# Fitting a minibinder to mycoredoxin

The surface covered by this binder lay on mycoredoxin from an unclassified member of the Caldilineaceae. It was a patch of helices and loops, with methionine, valine, proline and tryptophan side chains set among charged ones.

Target sequence: MSDQKDSQVVVYSTTWCPDCIMAKKVLDSMKVDYTDINIEQDPDAVETVLSINNGSRSVPTIVFADGSTLTEPSVVVLRNRIEELSLAG

The 93-residue starting binder: SYSEEILRKAKELLEDLIDRLADNEEAKEVVEEMLEKIEKVENDENKLEVIEVFVELLEYILRKIKEDDLSSAELRKYVNRFIEFIEFYKESS

In silico complex, binder last:
């Protein structure tokens, strides 16, 4: 079992990140079940973000259960992915 | 009240930002655009959530300005992202 909740969506974030806040508000509003992982004190989470982003610590990085990811997405891109995967509650 | 505290905080941060942008008319117009979009959010609960995010954004921007670490391109990016965010809340039921 992973160290995270069994959510369909994992959000890698930091504090002091307006894009992270906006992404999570979109997820909350669409009633998506997600796990938020703050990477600032979590070396394993940092390694995951670096792997996804080819060496960049870009946040928010959002991982979906189908294995797809979004990095620093616009609101429109995020909403569209949620709808495509039927994740809205 | 809680709502009054958030609005007061937003006003204080906005006044600080406007003072720092005093001779930049383009930046002032961008700020006015954000305010106009916020005012057009009709649902009170949605408007409050937008204002809460606006406070977080203003704090971030002011921090970056104080650190001399905010380009015009970065400012435009954050503004555009926030405007898209406002539009999302106008479309939500």
């Amino acid at each position: 079992m992973s160290d995270q909740k069994d959510s369909q969506v994992v959000v890698y974030s930091t504090t002091w990140c307006p894009d992270c806040i906006m992404a999570k508000k979109v997820l909350d509003s669409m009633k998506v079940d997600y796990t938020d992982i703050n990477i600032e004190q979590d070396p394993d989470a940092v390694e995951t973000v670096l792997s996804i982003n080819n060496g960049s610590r870009s946040v928010p990085t959002i991982v979906f259960a189908d294995g797809s990811t979004l990095t620093e997405p616009s609101v429109v891109v995020l909403r569209n992915r949620i709808e495509e995967l039927s994740l809205a509650g | 009240s809680y709502s009054e505290e958030i609005l007061r905080k937003a006003k204080e941060l906005l006044e600080d930002l406007i003072d720092r942008l005093a001779d930049n008319e383009e930046a002032k117009e961008v700020v006015e655009e954000m305010l106009e979009k916020i005012e057009k959010v009709e649902n009170d609960e949605n408007k409050l959530e937008v204002i809460e995010v606006f406070v977080e954004l203003l704090e971030y921007i002011l921090r970056k300005i104080k650190e001399d670490d905010l380009s015009s391109a970065e400012l435009r990016k954050y503004v555009n992202r926030f405007i898209e965010f406002i539009e999302f809340y106008k479309e939500s039921s």

All structures and outcomes here were computed rather than measured, so real binding could differ.

Two binder helices met the target at the outset. Helix 3 lay against target W16, P18, I21 and K25. Helix 4 set F82, F85 and F88 on the surface around target M22, V26 and V75, and formed salt bridges to target D19 and R79. Each candidate was made from the running best and compared with it.

## Y78H/F88Y

Y78H/F88Y left predicted affinity about level and was not kept. H78 hydrogen-bonded to target D19, which Y78 had only grazed. Y88 gained a hydrogen bond to target S29 but gave up packing on M30 and R79, so gains and losses may have cancelled.

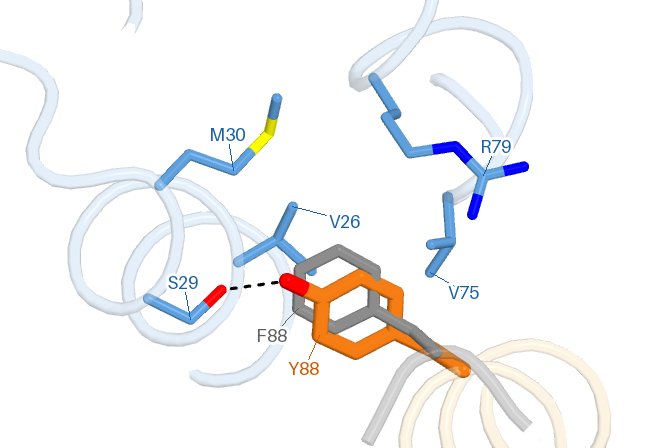
F88Y, with the old side chain gray, the new one orange, and target V26, S29, M30, V75 and R79 blue. Each close-up shows one of several predicted models, with close polar atoms joined by dashes; only those that persist from model to model count as bonds in the text.

## E52Q/F88L

E52Q/F88L was predicted to bind worse. F88 had spanned target V26, S29, M30, V75 and R79, whereas leucine reached only V26, apparently too small for the patch. Q52 also lost a faint contact with target K25.

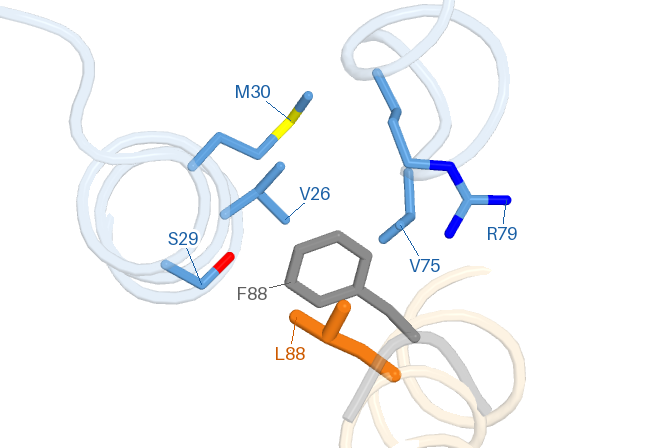
F88L beside target V26, S29, M30, V75 and R79.

## K77F/F88W

Predicted affinity fell with K77F/F88W. Position 77 still only brushed target D19. W88 kept most of the old packing but missed target R79, which also lost its salt bridge to binder E91. The larger ring may have unsettled that edge.

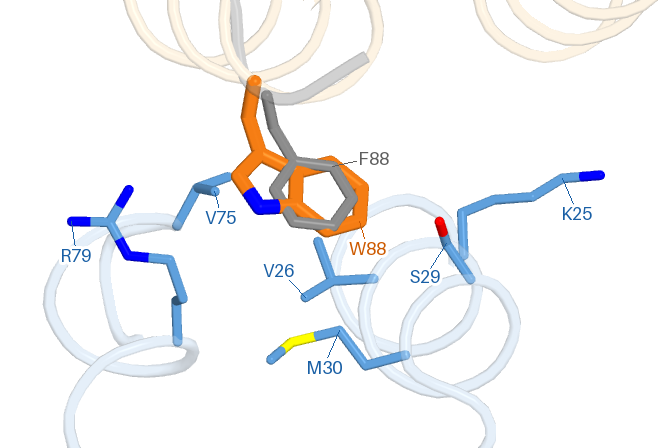
F88W among target K25, V26, S29, M30, V75 and R79.

## F88M/E91A

F88M/E91A was predicted to be severely damaging, leaving no reliable placement on the target. It removed both the ring and the acid that had engaged target R79, and either loss could have mattered.

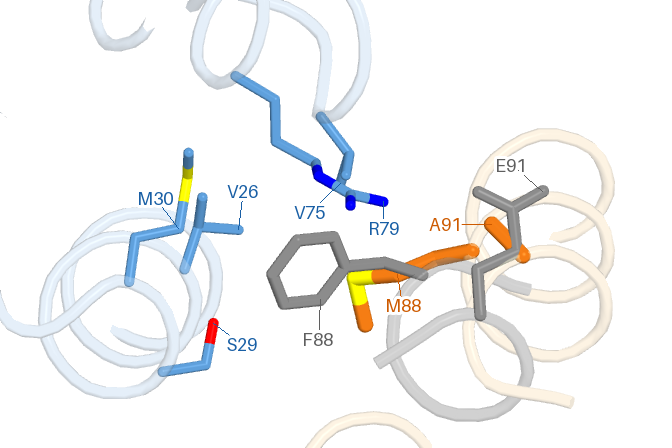
F88M/E91A near target V26, S29, M30, V75 and R79.

## E84V/E91D

E84V/E91D was expected to be a far weaker binder. E84 had rested on target V75, and E91 had paired with target R79. A shorter aspartate might struggle to reach, but the complex was too uncertain to show new contacts.

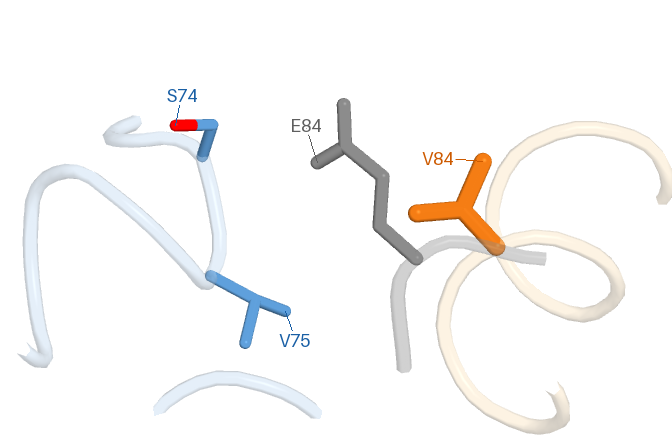
E84V beside target S74 and V75.

## R63W/F88M

R63W/F88M was predicted to destabilize the complex greatly, and no convincing arrangement emerged. R63 had lain against target W16. Both candidates carrying M88 had now fared badly, casting suspicion on the flexible methionine without isolating it.

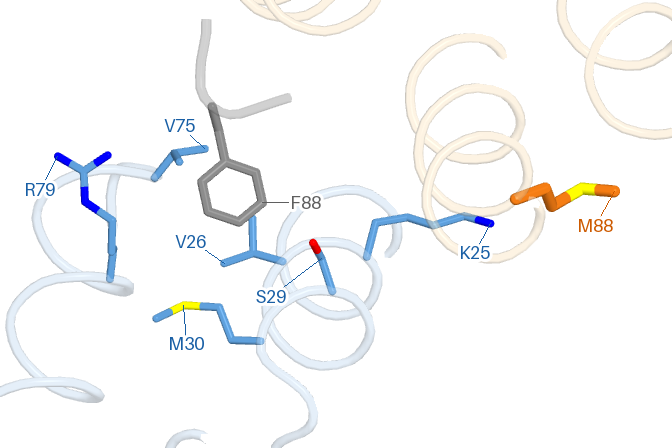
F88M laid onto the earlier pose, near target V26, S29, M30, V75 and R79.

## I38V/S92A

I38V/S92A was predicted to be tolerated, with no clear gain. Position 38 had no lasting target contact, and alanine skimmed target S29 as serine had. The starting design remained the running best.

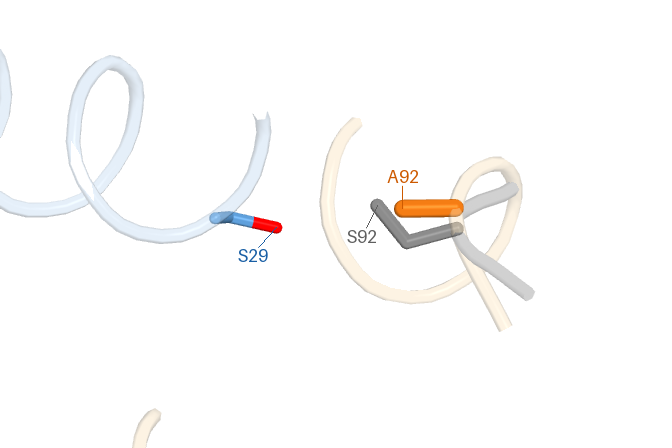
S92A next to target S29.

## L35A/V50I

With L35A/V50I, predicted affinity rose, and this candidate became the running best. Neither position, in helices 2 and 3 respectively, steadily touched the target before or after. The contacts did not explain the gain.

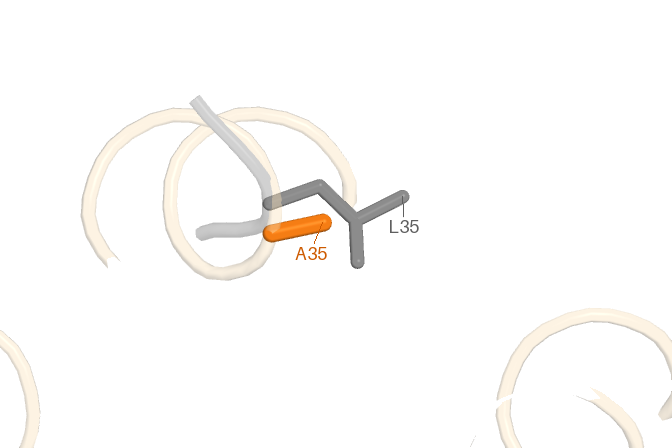
L35A, with no target residue close enough to draw.

## V53Y/F85I

V53Y/F85I was expected to be a weaker binder. Tyrosine added target P18 to the valine's contacts. However, F85 had rested on target M22, K25 and V26, while isoleucine made only glancing contacts, and binder F82 lost M22. Poorer coverage of that methionine was a plausible cause.

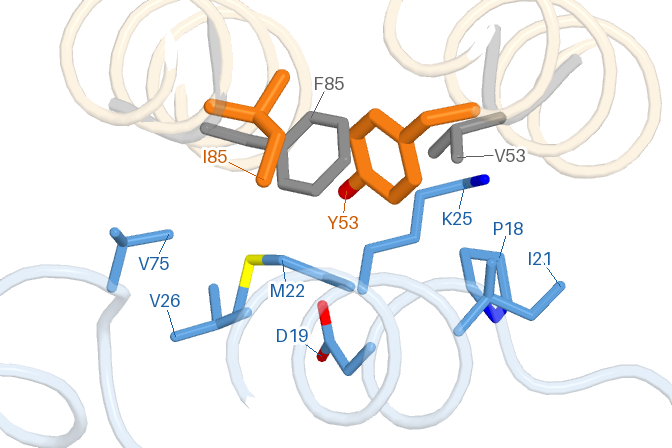
V53Y/F85I among target P18, I21, M22, K25 and V26.

## R81N/S92A

R81N/S92A was predicted to be advantageous, and both replacements were carried forward. R81 had formed a salt bridge with target D19 and a hydrogen bond to the E72 backbone. N81 instead hydrogen-bonded to target D19 and the V75 backbone, and leaned on S74. A92 still only grazed target S29.

Nearby, binder K77 paired with target E72, and binder E84 hydrogen-bonded to target S74 and the V76 backbone. The shorter asparagine may have made room for this network, although neither replacement was tested alone.

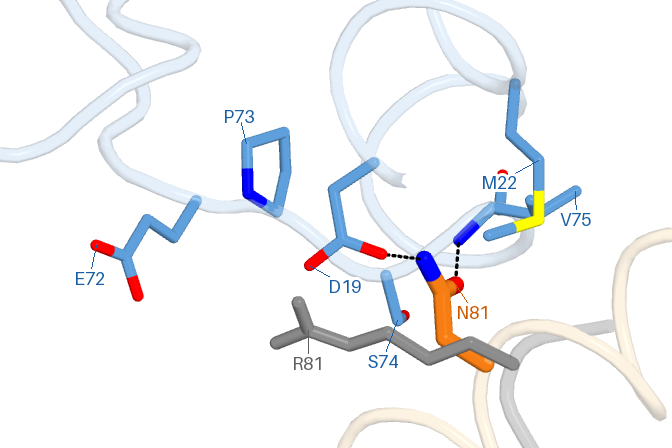
R81N with target D19, M22, E72, P73, S74 and V75.

## R63F/F82L

R63F/F82L made little difference to predicted affinity and was set aside. F63 still lay on target W16, and L82 on target M22, suggesting that these contacts could accept different shapes.

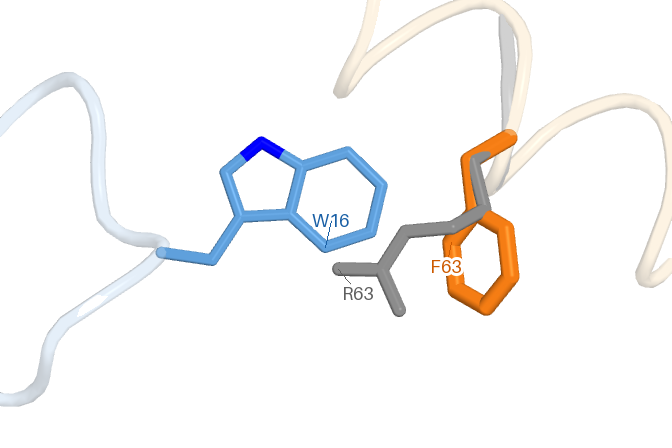
R63F beside target W16.

## V53W/E56I

Predicted affinity fell steeply with V53W/E56I. V53 had touched target M22 and K25, but tryptophan kept only K25, while position 56 stayed on target I21. The bulky ring may have fitted poorly, though these modest contact changes hardly explained so large a fall.

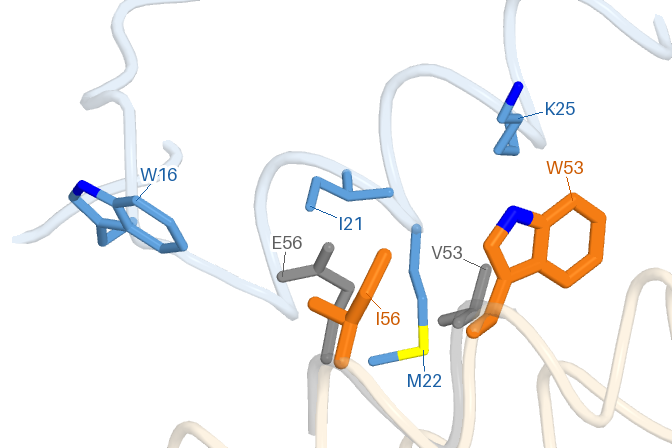
V53W/E56I near target W16, I21, M22 and K25.

## L57M/F85I

L57M/F85I was predicted to bind far worse, with no dependable bound arrangement. L57 had covered target P18, and F85 target M22, K25 and V75. This second setback involving I85 suggested that a branched side chain was a poor substitute for the ring.

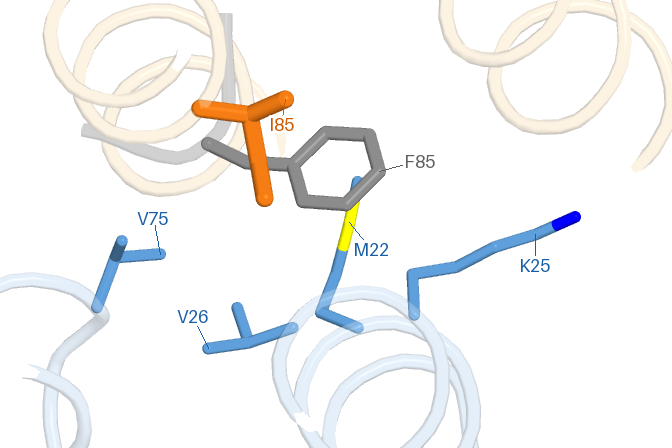
F85I among target M22, K25, V26 and V75.

## E56I/Y89I

E56I/Y89I was predicted to stabilize the complex and became the running best. I56 lay on target I21 as glutamate had, plausibly a better match for a nonpolar neighbour. I89 lost the tyrosine's light touch on target K25, against which binder E49 now packed.

Credit could not be divided between the replacements, but the result made W53 the likelier culprit in V53W/E56I.

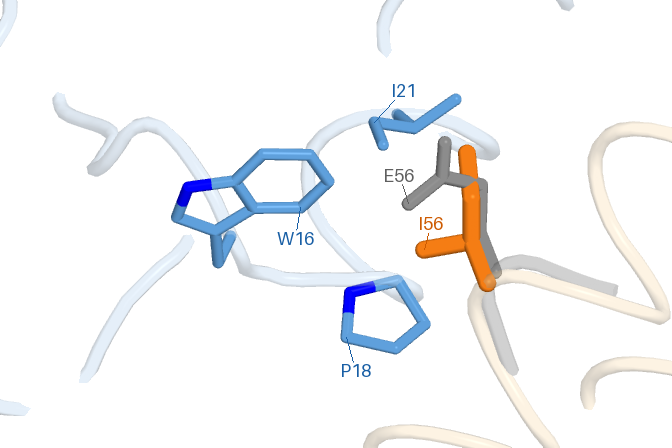
E56I beside target W16, P18 and I21.

## Y2E/E29R

Y2E/E29R was predicted to be roughly neutral and was not retained. These positions, in helices 1 and 2, changed charge but had no persistent contact with the target in either form.

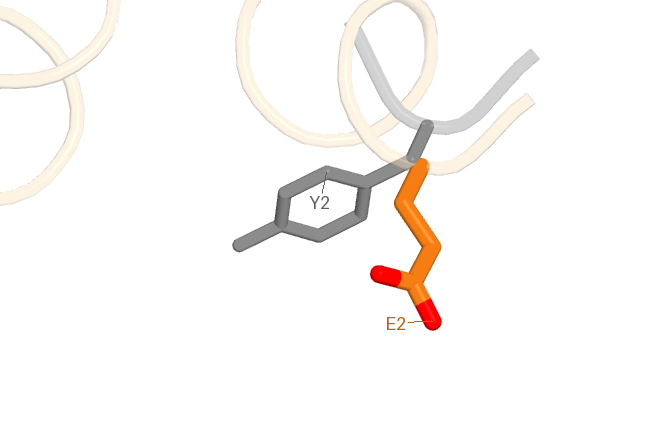
Y2E, with no target residue near enough to show.

## N81G/F88I

N81G/F88I was predicted to be damaging. Glycine lost the hydrogen bonds to target D19 and V75, and the neighbouring links to target E72 and S74 disappeared too. I88 gained target V76 but released S29 and M30. Either set of losses, or glycine's tendency to loosen helices, could have been responsible.

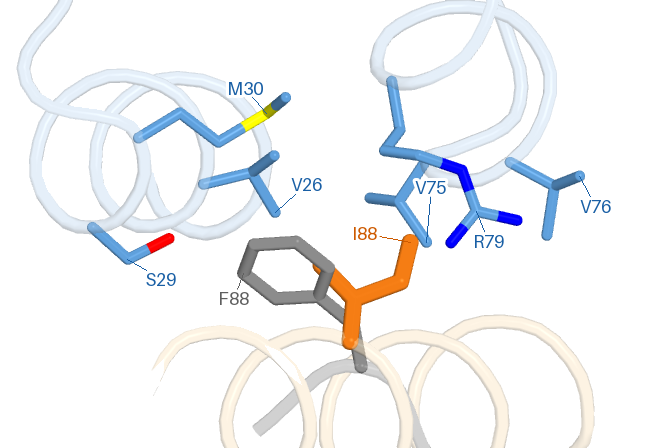
F88I with target V26, S29, M30, V75, V76 and R79.

## L57W/F85W

L57W/F85W was expected to bind about as well as the running best, which stayed in place. W57 still covered target P18, and W85 kept target M22, K25 and V75. Unlike isoleucine, a larger aromatic ring seemed able to do the job of F85.

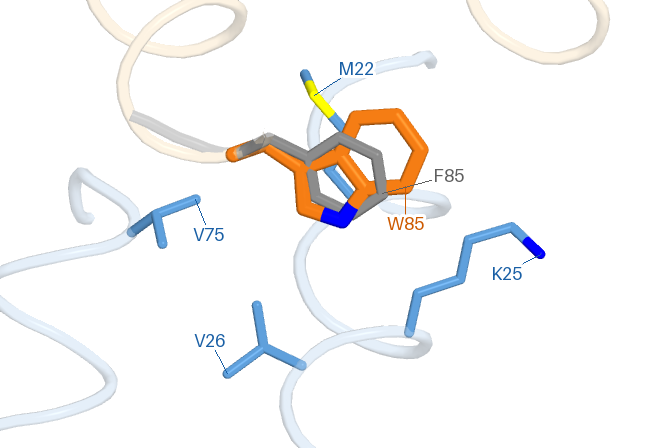
F85W beside target M22, K25, V26 and V75.

## I56T/F88R

With I56T/F88R, predicted affinity dropped sharply, and the binder could not be placed reliably. Threonine offered less nonpolar surface to target I21. Arginine put a positive charge where F88 had met target V26, M30 and the positive R79, probably an unfavorable setting.

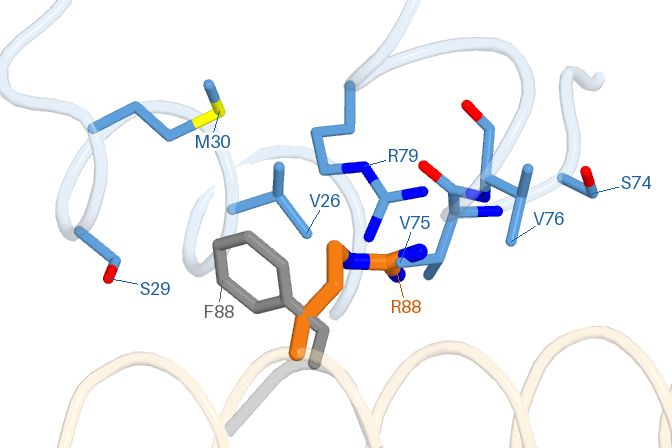
F88R laid onto the earlier pose, near target V26, S29, M30, V75 and R79.

## L35A/V50I/E56I/R81N/Y89I/S92A

The best design overall combined L35A/V50I, R81N/S92A and E56I/Y89I. It was predicted to bind far better than the start, with a confidently modelled interface.

Final sequence: SYSEEILRKAKELLEDLIDRLADNEEAKEVVEEMAEKIEKVENDENKLEIIEVFVILLEYILRKIKEDDLSSAELRKYVNNFIEFIEFIKEAS

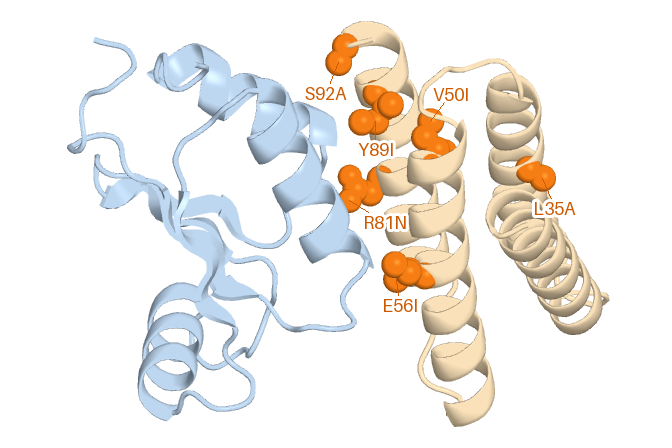
The final complex, with the target pale blue, the binder pale orange, and side chains that differ from the start as orange spheres.

## What the predictions favored

On binder helix 4, the predictions favored aromatic rings at 85 and 88. Phenylalanine or tryptophan at 85 covered target M22, K25 and V75. Phenylalanine at 88 reached from target V26 and M30 to V75 and R79, and tyrosine was the only substitute seen without a setback. Position 82 accepted phenylalanine or leucine against target M22.

Around those rings, the favored design used polar side chains: K77 for target E72, N81 for target D19 and the V75 backbone, E84 for target S74 and the adjoining backbone, and E91 for target R79. On helix 3, it paired E49 with target K25 and placed a compact V53 on target M22 and K25, I56 on target I21, and L57 and Y60 on target P18.

Because replacements came in pairs, the warnings remained inferences. The predictions argued against aliphatic residues, tryptophan or arginine at binder position 88, isoleucine at 85, bulky rings at 53, and disrupting the polar contacts made by positions 81, 84 and 91.